The target is a helix-turn-helix domain-containing protein from Brevibacillus, or possibly one domain of it.

Target sequence: MNLLTLVKRAQNNDESAMVEIIERFEPKIRKSLKFTDIGVRDDIHQEIIFRMIKAVKSYKLPKKSN

Starting binder, an antibody Fv: VH: EVQLVESGGGLVQPGGSLRLSCAASGYTSNNYYIHWVRQAPGKGLEWIGGIDLTDRNTIFSPKFKGRFTISADTSKNTAYLQMNSLRAEDTAVYYCARSGYLPSFIYWGQGTLVTVSS VL: DIQMTQSPSSLSASVGDRVTITCRASSSVDMFRLHWYQQKPGKAPKLLIYSTRIPASGVPSRFSGSRSGTDFTLTISSLQPEDFATYYCQQGEDDNGPVTFGQGTKVEIK

The site is mostly helical. It combines hydrophobic residues (M18, V19, I22, I49, F50, I53), acidic ones (E15, E23, D42, D43, E47), polar H45 and Q46, and a loop from I38 to V40. Target residues have no prefix, while H: and L: mark the binder's heavy and light chains, each numbered sequentially. All structures and outcomes here are computed predictions, not assay results.

## Design 1: CDR-H3

If the H:I106→K variant were made, would it lose grip on the target? No, its predicted grip stays about the same, and the starting design remains the best so far.

Isoleucine rests against D42, D43 and Q46. Lysine touches only D42 but forms a salt bridge with it, so the charge pairing may offset the lost packing.

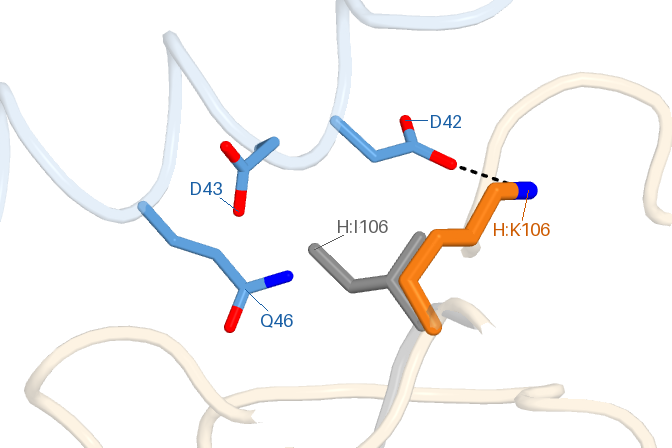
H:I106→K is shown with the old side chain gray, the new one orange, and target D42, D43 and Q46 blue. Throughout, dashed lines are the polar contacts of just the one model drawn; the text follows the consensus of the predictions, so the two can differ.

## Design 2: Two tyrosines

Should H:Y107→V + L:Y50→N bind worse than the best design so far? Yes, it is predicted to bind worse.

H:Y107 hydrogen-bonds to the G39 backbone and lies against D43, while L:Y50 hydrogen-bonds to H45 and contacts D42 and Q46. Shorter side chains may not reach these partners, but the variant cannot be placed reliably.

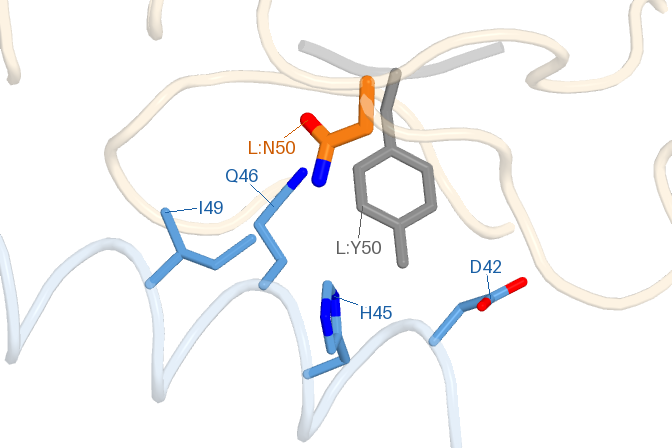
L:Y50→N appears beside target D42, H45, Q46 and I49.

## Design 3: Light-chain loops

Does L:I54→Q + L:D95→F compromise binding? Yes, predicted binding suffers greatly.

L:I54 touches H45, and L:D95 meets F50 and forms a salt bridge with K54. Phenylalanine cannot make that bridge, but the new binding geometry is uncertain and neither mutation can be singled out.

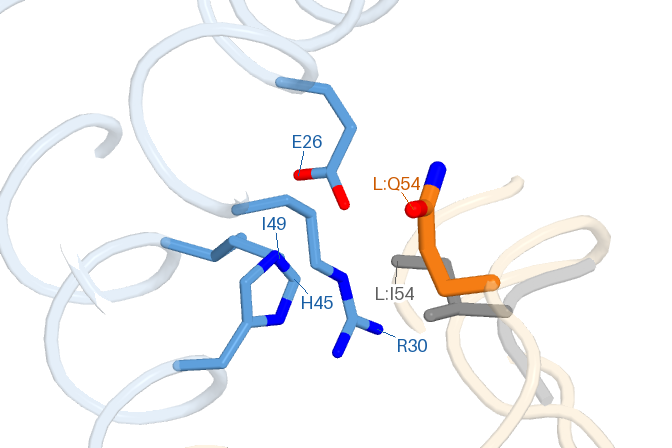
L:I54→Q is drawn with target E26, R30, H45 and I49.

## Design 4: CDR-L2

Is L:S57→T expected to increase affinity? Yes, a large increase is expected, and the mutation is carried forward.

Both residues touch I38 and hydrogen-bond to D42 through backbone and side chain, so the contacts do not explain the gain. Threonine's extra methyl group may steady its hydroxyl in a useful orientation.

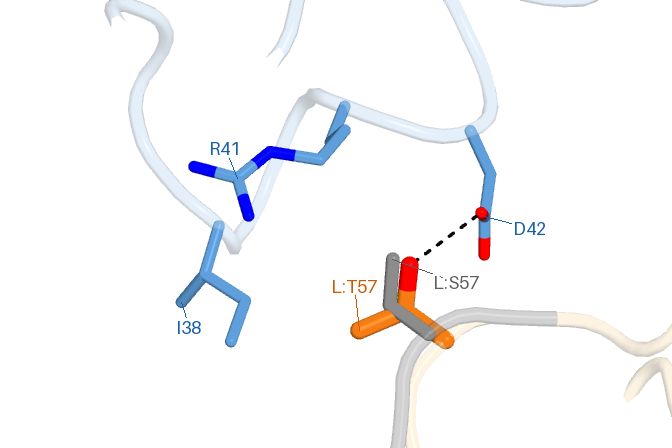
L:S57→T sits beside target I38, R41 and D42.

## Design 5: Three loops

How would binding shift with H:Y101→V + L:F32→W + L:T57→V? It is predicted to weaken sharply against the best design so far.

H:V101 still meets E47 and F50, and L:W32 keeps phenylalanine's hydrophobic partners, M18, V19, I22, I49 and I53. L:V57 adds packing against R41 and D42 but loses the side-chain hydrogen bond to D42. That loss may matter, as may the altered bulk at the other positions.

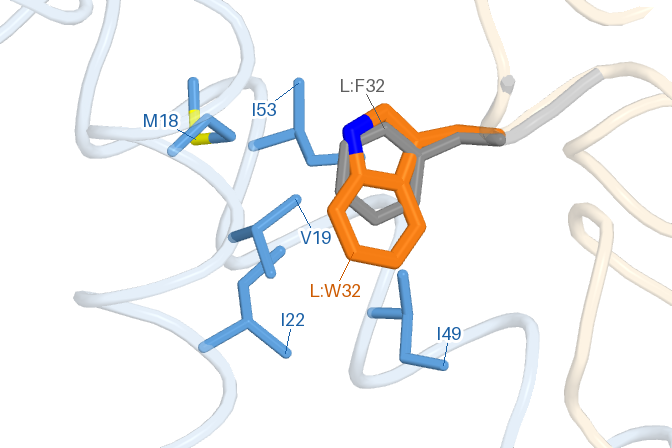
L:F32→W faces target M18, V19, I22, I49 and I53.

## Design 6: A CDR-H3 pair

If H:L102→I + H:Y107→D were made, would the binder lose grip? Yes, its modelled grip loosens greatly.

H:I102 keeps leucine's contacts with Q46 and F50 and adds I49. However, H:D107 gives up G39 and D43, and H:Y101 loses E47. Aspartate probably sits poorly near acidic D43, though its effect is not isolated.

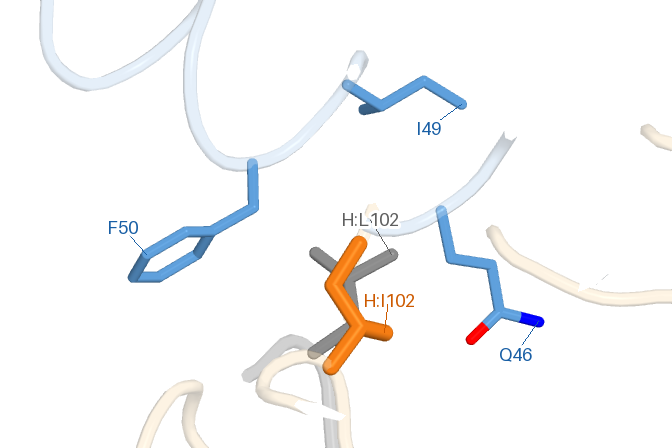
H:L102→I appears with target Q46, I49 and F50.

## Design 7: CDR-H3 tyrosines

Should H:Y101→N + H:Y107→L bind worse than the best design so far? Yes, weaker binding is predicted.

H:N101 retains F50 but not E47, and H:L107 makes no lasting contact where tyrosine met G39 and D43. The rings plausibly supply reach and surface that these replacements lack.

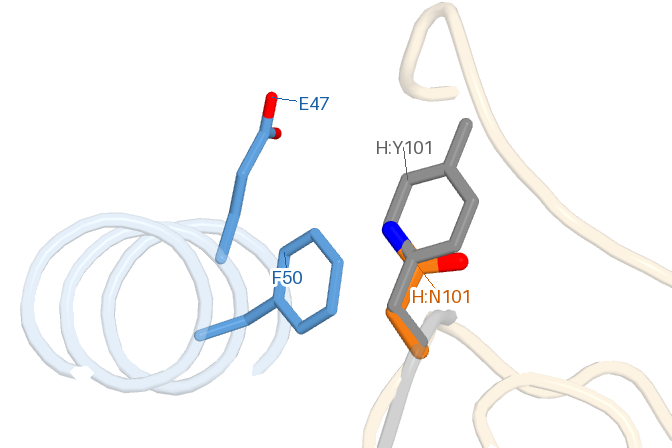
H:Y101→N is drawn beside target E47 and F50.

## Design 8: CDR-H1 and CDR-L1

Does H:Y27→L + L:D30→S + L:M31→F compromise binding? No, it is a predicted improvement, and all three mutations are kept.

L:D30 holds a negative charge near E15, whereas serine hydrogen-bonds to it. L:F31 preserves methionine's backbone hydrogen bond to E15 and its contact with V19, but stops packing against E15. Neither residue at H:27 steadily touches the target, and H:Y101 loses E47. Relief of charge repulsion is a likely explanation, although serine is not tested alone.

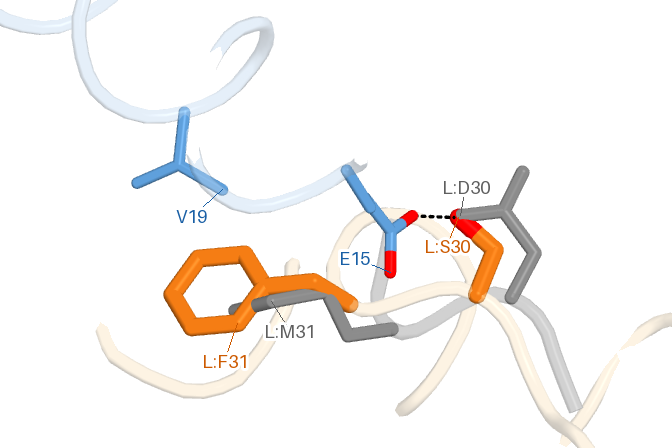
L:D30→S + L:M31→F appear with target E15 and V19.

## Design 9: Leucine and phenylalanine

Is H:L102→F + L:F31→L expected to increase affinity? Yes, an increase is expected, and this becomes the best design so far.

H:F102 extends leucine's contacts with Q46 and F50 to I49 and I53. L:L31 restores packing against E15 while keeping the backbone bond and V19, though H:I106 loses Q46. Fuller coverage of the hydrophobic surface may help, but either mutation could contribute.

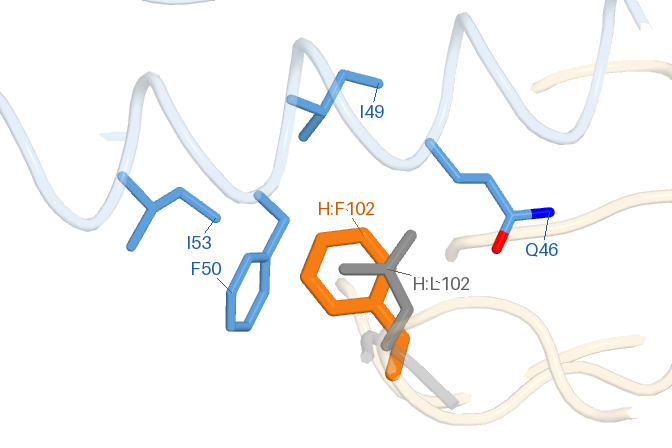
H:L102→F faces target Q46, I49, F50 and I53.

## Design 10: Arginine and proline

How would binding shift with H:R98→I + L:P55→T? It is expected to weaken.

Isoleucine removes the salt bridge from H:R98 to D43, while L:55 has no stable target contact before or after. H:Y32 gains packing and a hydrogen bond with D43, but H:I106 loses D42. The new contacts probably cannot replace the charge pair.

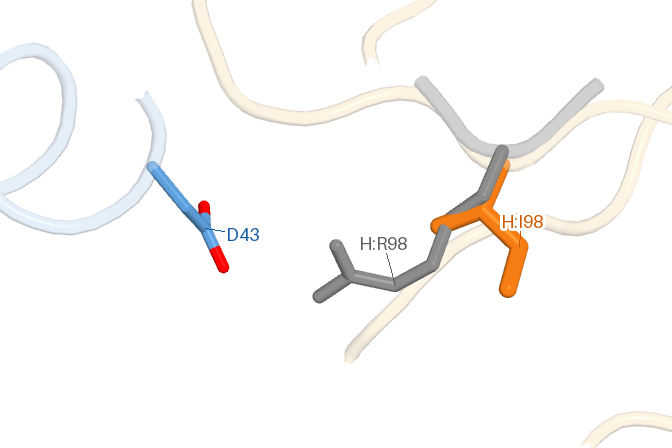
H:R98→I is shown beside target D43.

## Design 11: Polar side chains

Would a binder carrying H:S104→N + L:D95→S lose grip? Yes, its computed grip is far looser.

Asparagine keeps serine's hydrogen bond to Q46, but L:S95 no longer meets F50. Elsewhere, H:F102 loses F50, H:I106 loses D43 and L:F32 loses I49, while H:E1 and H:V2 reach G39 and H:Y101 hydrogen-bonds to E47. This suggests that the binder shifts at the expense of its hydrophobic packing.

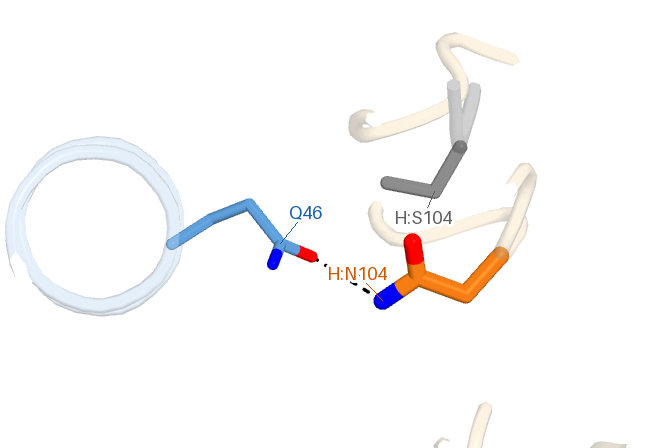
H:S104→N appears next to target Q46.

## Design 12: CDR-H3 and CDR-L3

Should H:F102→Y + L:D95→E bind worse than the best design so far? Yes, it is predicted to bind far worse.

Both original residues touch F50, and H:F102 also covers Q46, I49 and I53. An added hydroxyl or a longer acidic side chain might disturb this largely nonpolar patch, but there is no dependable model of the new contacts.

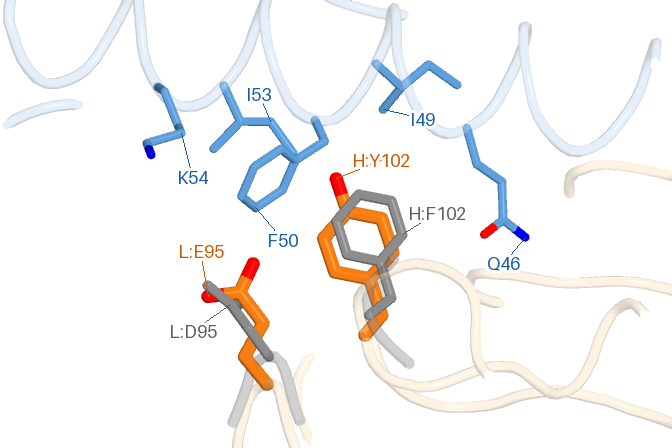
H:F102→Y + L:D95→E are drawn with target Q46, I49, F50, I53 and K54.

## Design 13: Two asparagines

Does H:R98→N + L:Y50→N compromise binding? Yes, the predicted loss is large.

The D43 salt bridge disappears, and L:N50 only grazes Q46 where tyrosine spanned D42, H45 and Q46. L:I54 also loses H45. H:Y101 gains a backbone hydrogen bond to Q46, apparently too little to compensate.

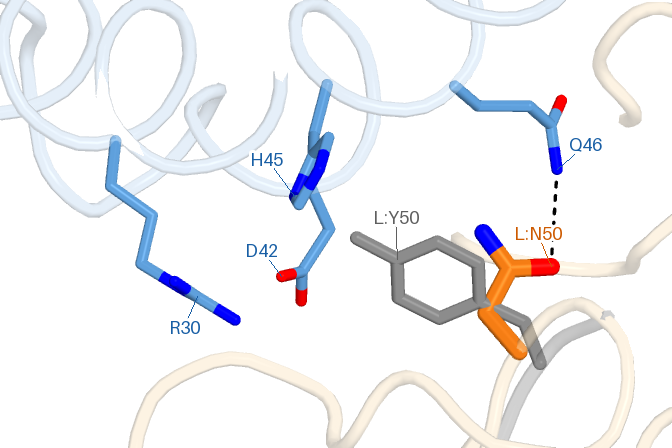
L:Y50→N is shown with target R30, D42, H45 and Q46.

## Design 14: Three hydroxyls

Is H:T28→V + H:Y107→K + L:Y50→F expected to increase affinity? No, a decrease is expected.

H:V28 gives up threonine's contact with V40 and hydrogen bond to D43. H:K107 leaves D43 and merely brushes G39. L:F50 trades D42 for I49 and cannot hydrogen-bond to H45. Elsewhere, H:Y101 and H:I106 gain contacts with Q46, while L:I54 loses H45 and L:D95 loses target F50. The missing hydrogen bonds may contribute to the decline.

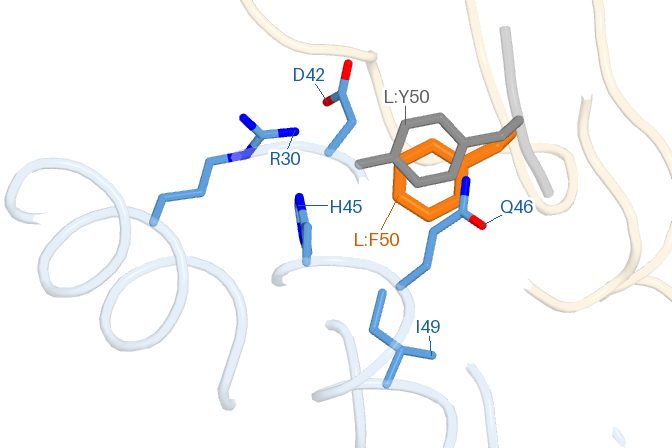
L:Y50→F appears with target R30, D42, H45, Q46 and I49.

## Design 15: Serine and phenylalanines

How would binding shift with H:S29→K + H:F102→N + L:F32→D? It is predicted to weaken greatly.

H:S29 only skims D43, but the two phenylalanines together cover the target's hydrophobic patch. Polar or charged replacements are probably costly to bury there, although the variant's position on the target is unresolved.

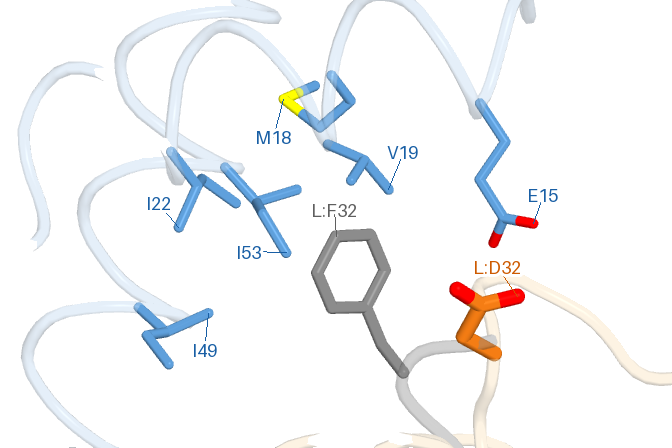
L:F32→D is overlaid on the earlier design's pose beside target E15, M18, V19, I22, I49 and I53.

## Design 16: Position H:101

If H:Y101→I were made, would the binder lose grip? Yes, its predicted grip is much looser.

Tyrosine lies across Q46, E47 and F50, whereas isoleucine reaches only F50. This lone mutation suggests that a broad ring suits the helix surface, consistent with the designs carrying valine or asparagine here.

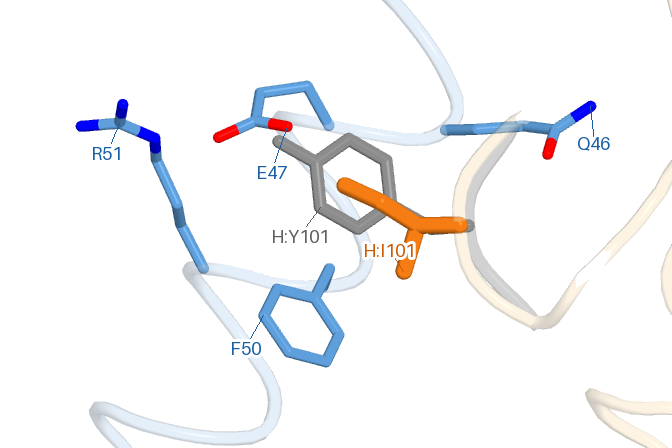
H:Y101→I is drawn with target Q46, E47, F50 and R51.

## What the predictions favor

Design 9 is the best overall, with far better predicted binding than the start. It carries H:Y27→L + H:L102→F + L:D30→S + L:M31→L + L:S57→T.

Final sequence: VH: EVQLVESGGGLVQPGGSLRLSCAASGLTSNNYYIHWVRQAPGKGLEWIGGIDLTDRNTIFSPKFKGRFTISADTSKNTAYLQMNSLRAEDTAVYYCARSGYFPSFIYWGQGTLVTVSS VL: DIQMTQSPSSLSASVGDRVTITCRASSSVSLFRLHWYQQKPGKAPKLLIYSTRIPATGVPSRFSGSRSGTDFTLTISSLQPEDFATYYCQQGEDDNGPVTFGQGTKVEIK

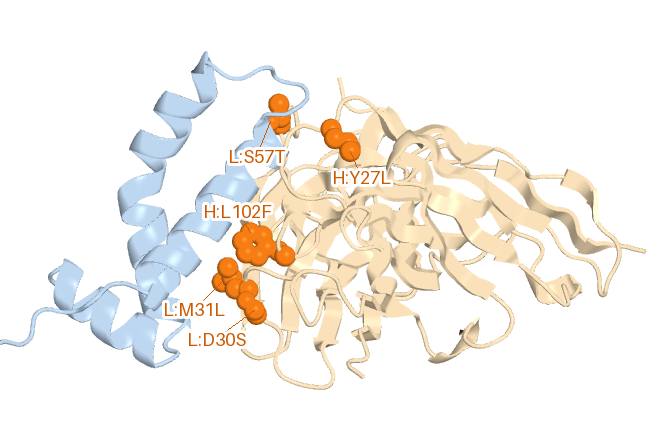
The final complex shows the target in pale blue, the binder in pale orange and the side chains changed from the start as orange spheres.

The predictions favor aromatic coverage of the target's hydrophobic patch, with phenylalanine at L:32 and H:102, tyrosine at H:101, and leucine alongside at L:31. Around it, they favor partners for the target's acids: H:R98 for D43, L:R53 for E23, and L:R67 and neutral L:S30 for E15. Hydroxyl-bearing side chains supply hydrogen bonds, from L:T57 to D42, L:Y50 to H45, H:S104 to Q46, H:T28 to D43 and H:Y107 to the G39 backbone.

The evidence is clearest for L:T57 and H:Y101, each tested by a single mutation. The other preferences are inferred from contacts or combined mutations. On that basis, the predictions favor keeping L:D95 and avoiding polar replacements for the central phenylalanines, nonaromatic replacements for the interface tyrosines, loss of the D43 salt bridge, and negative charge beside E15 or D43.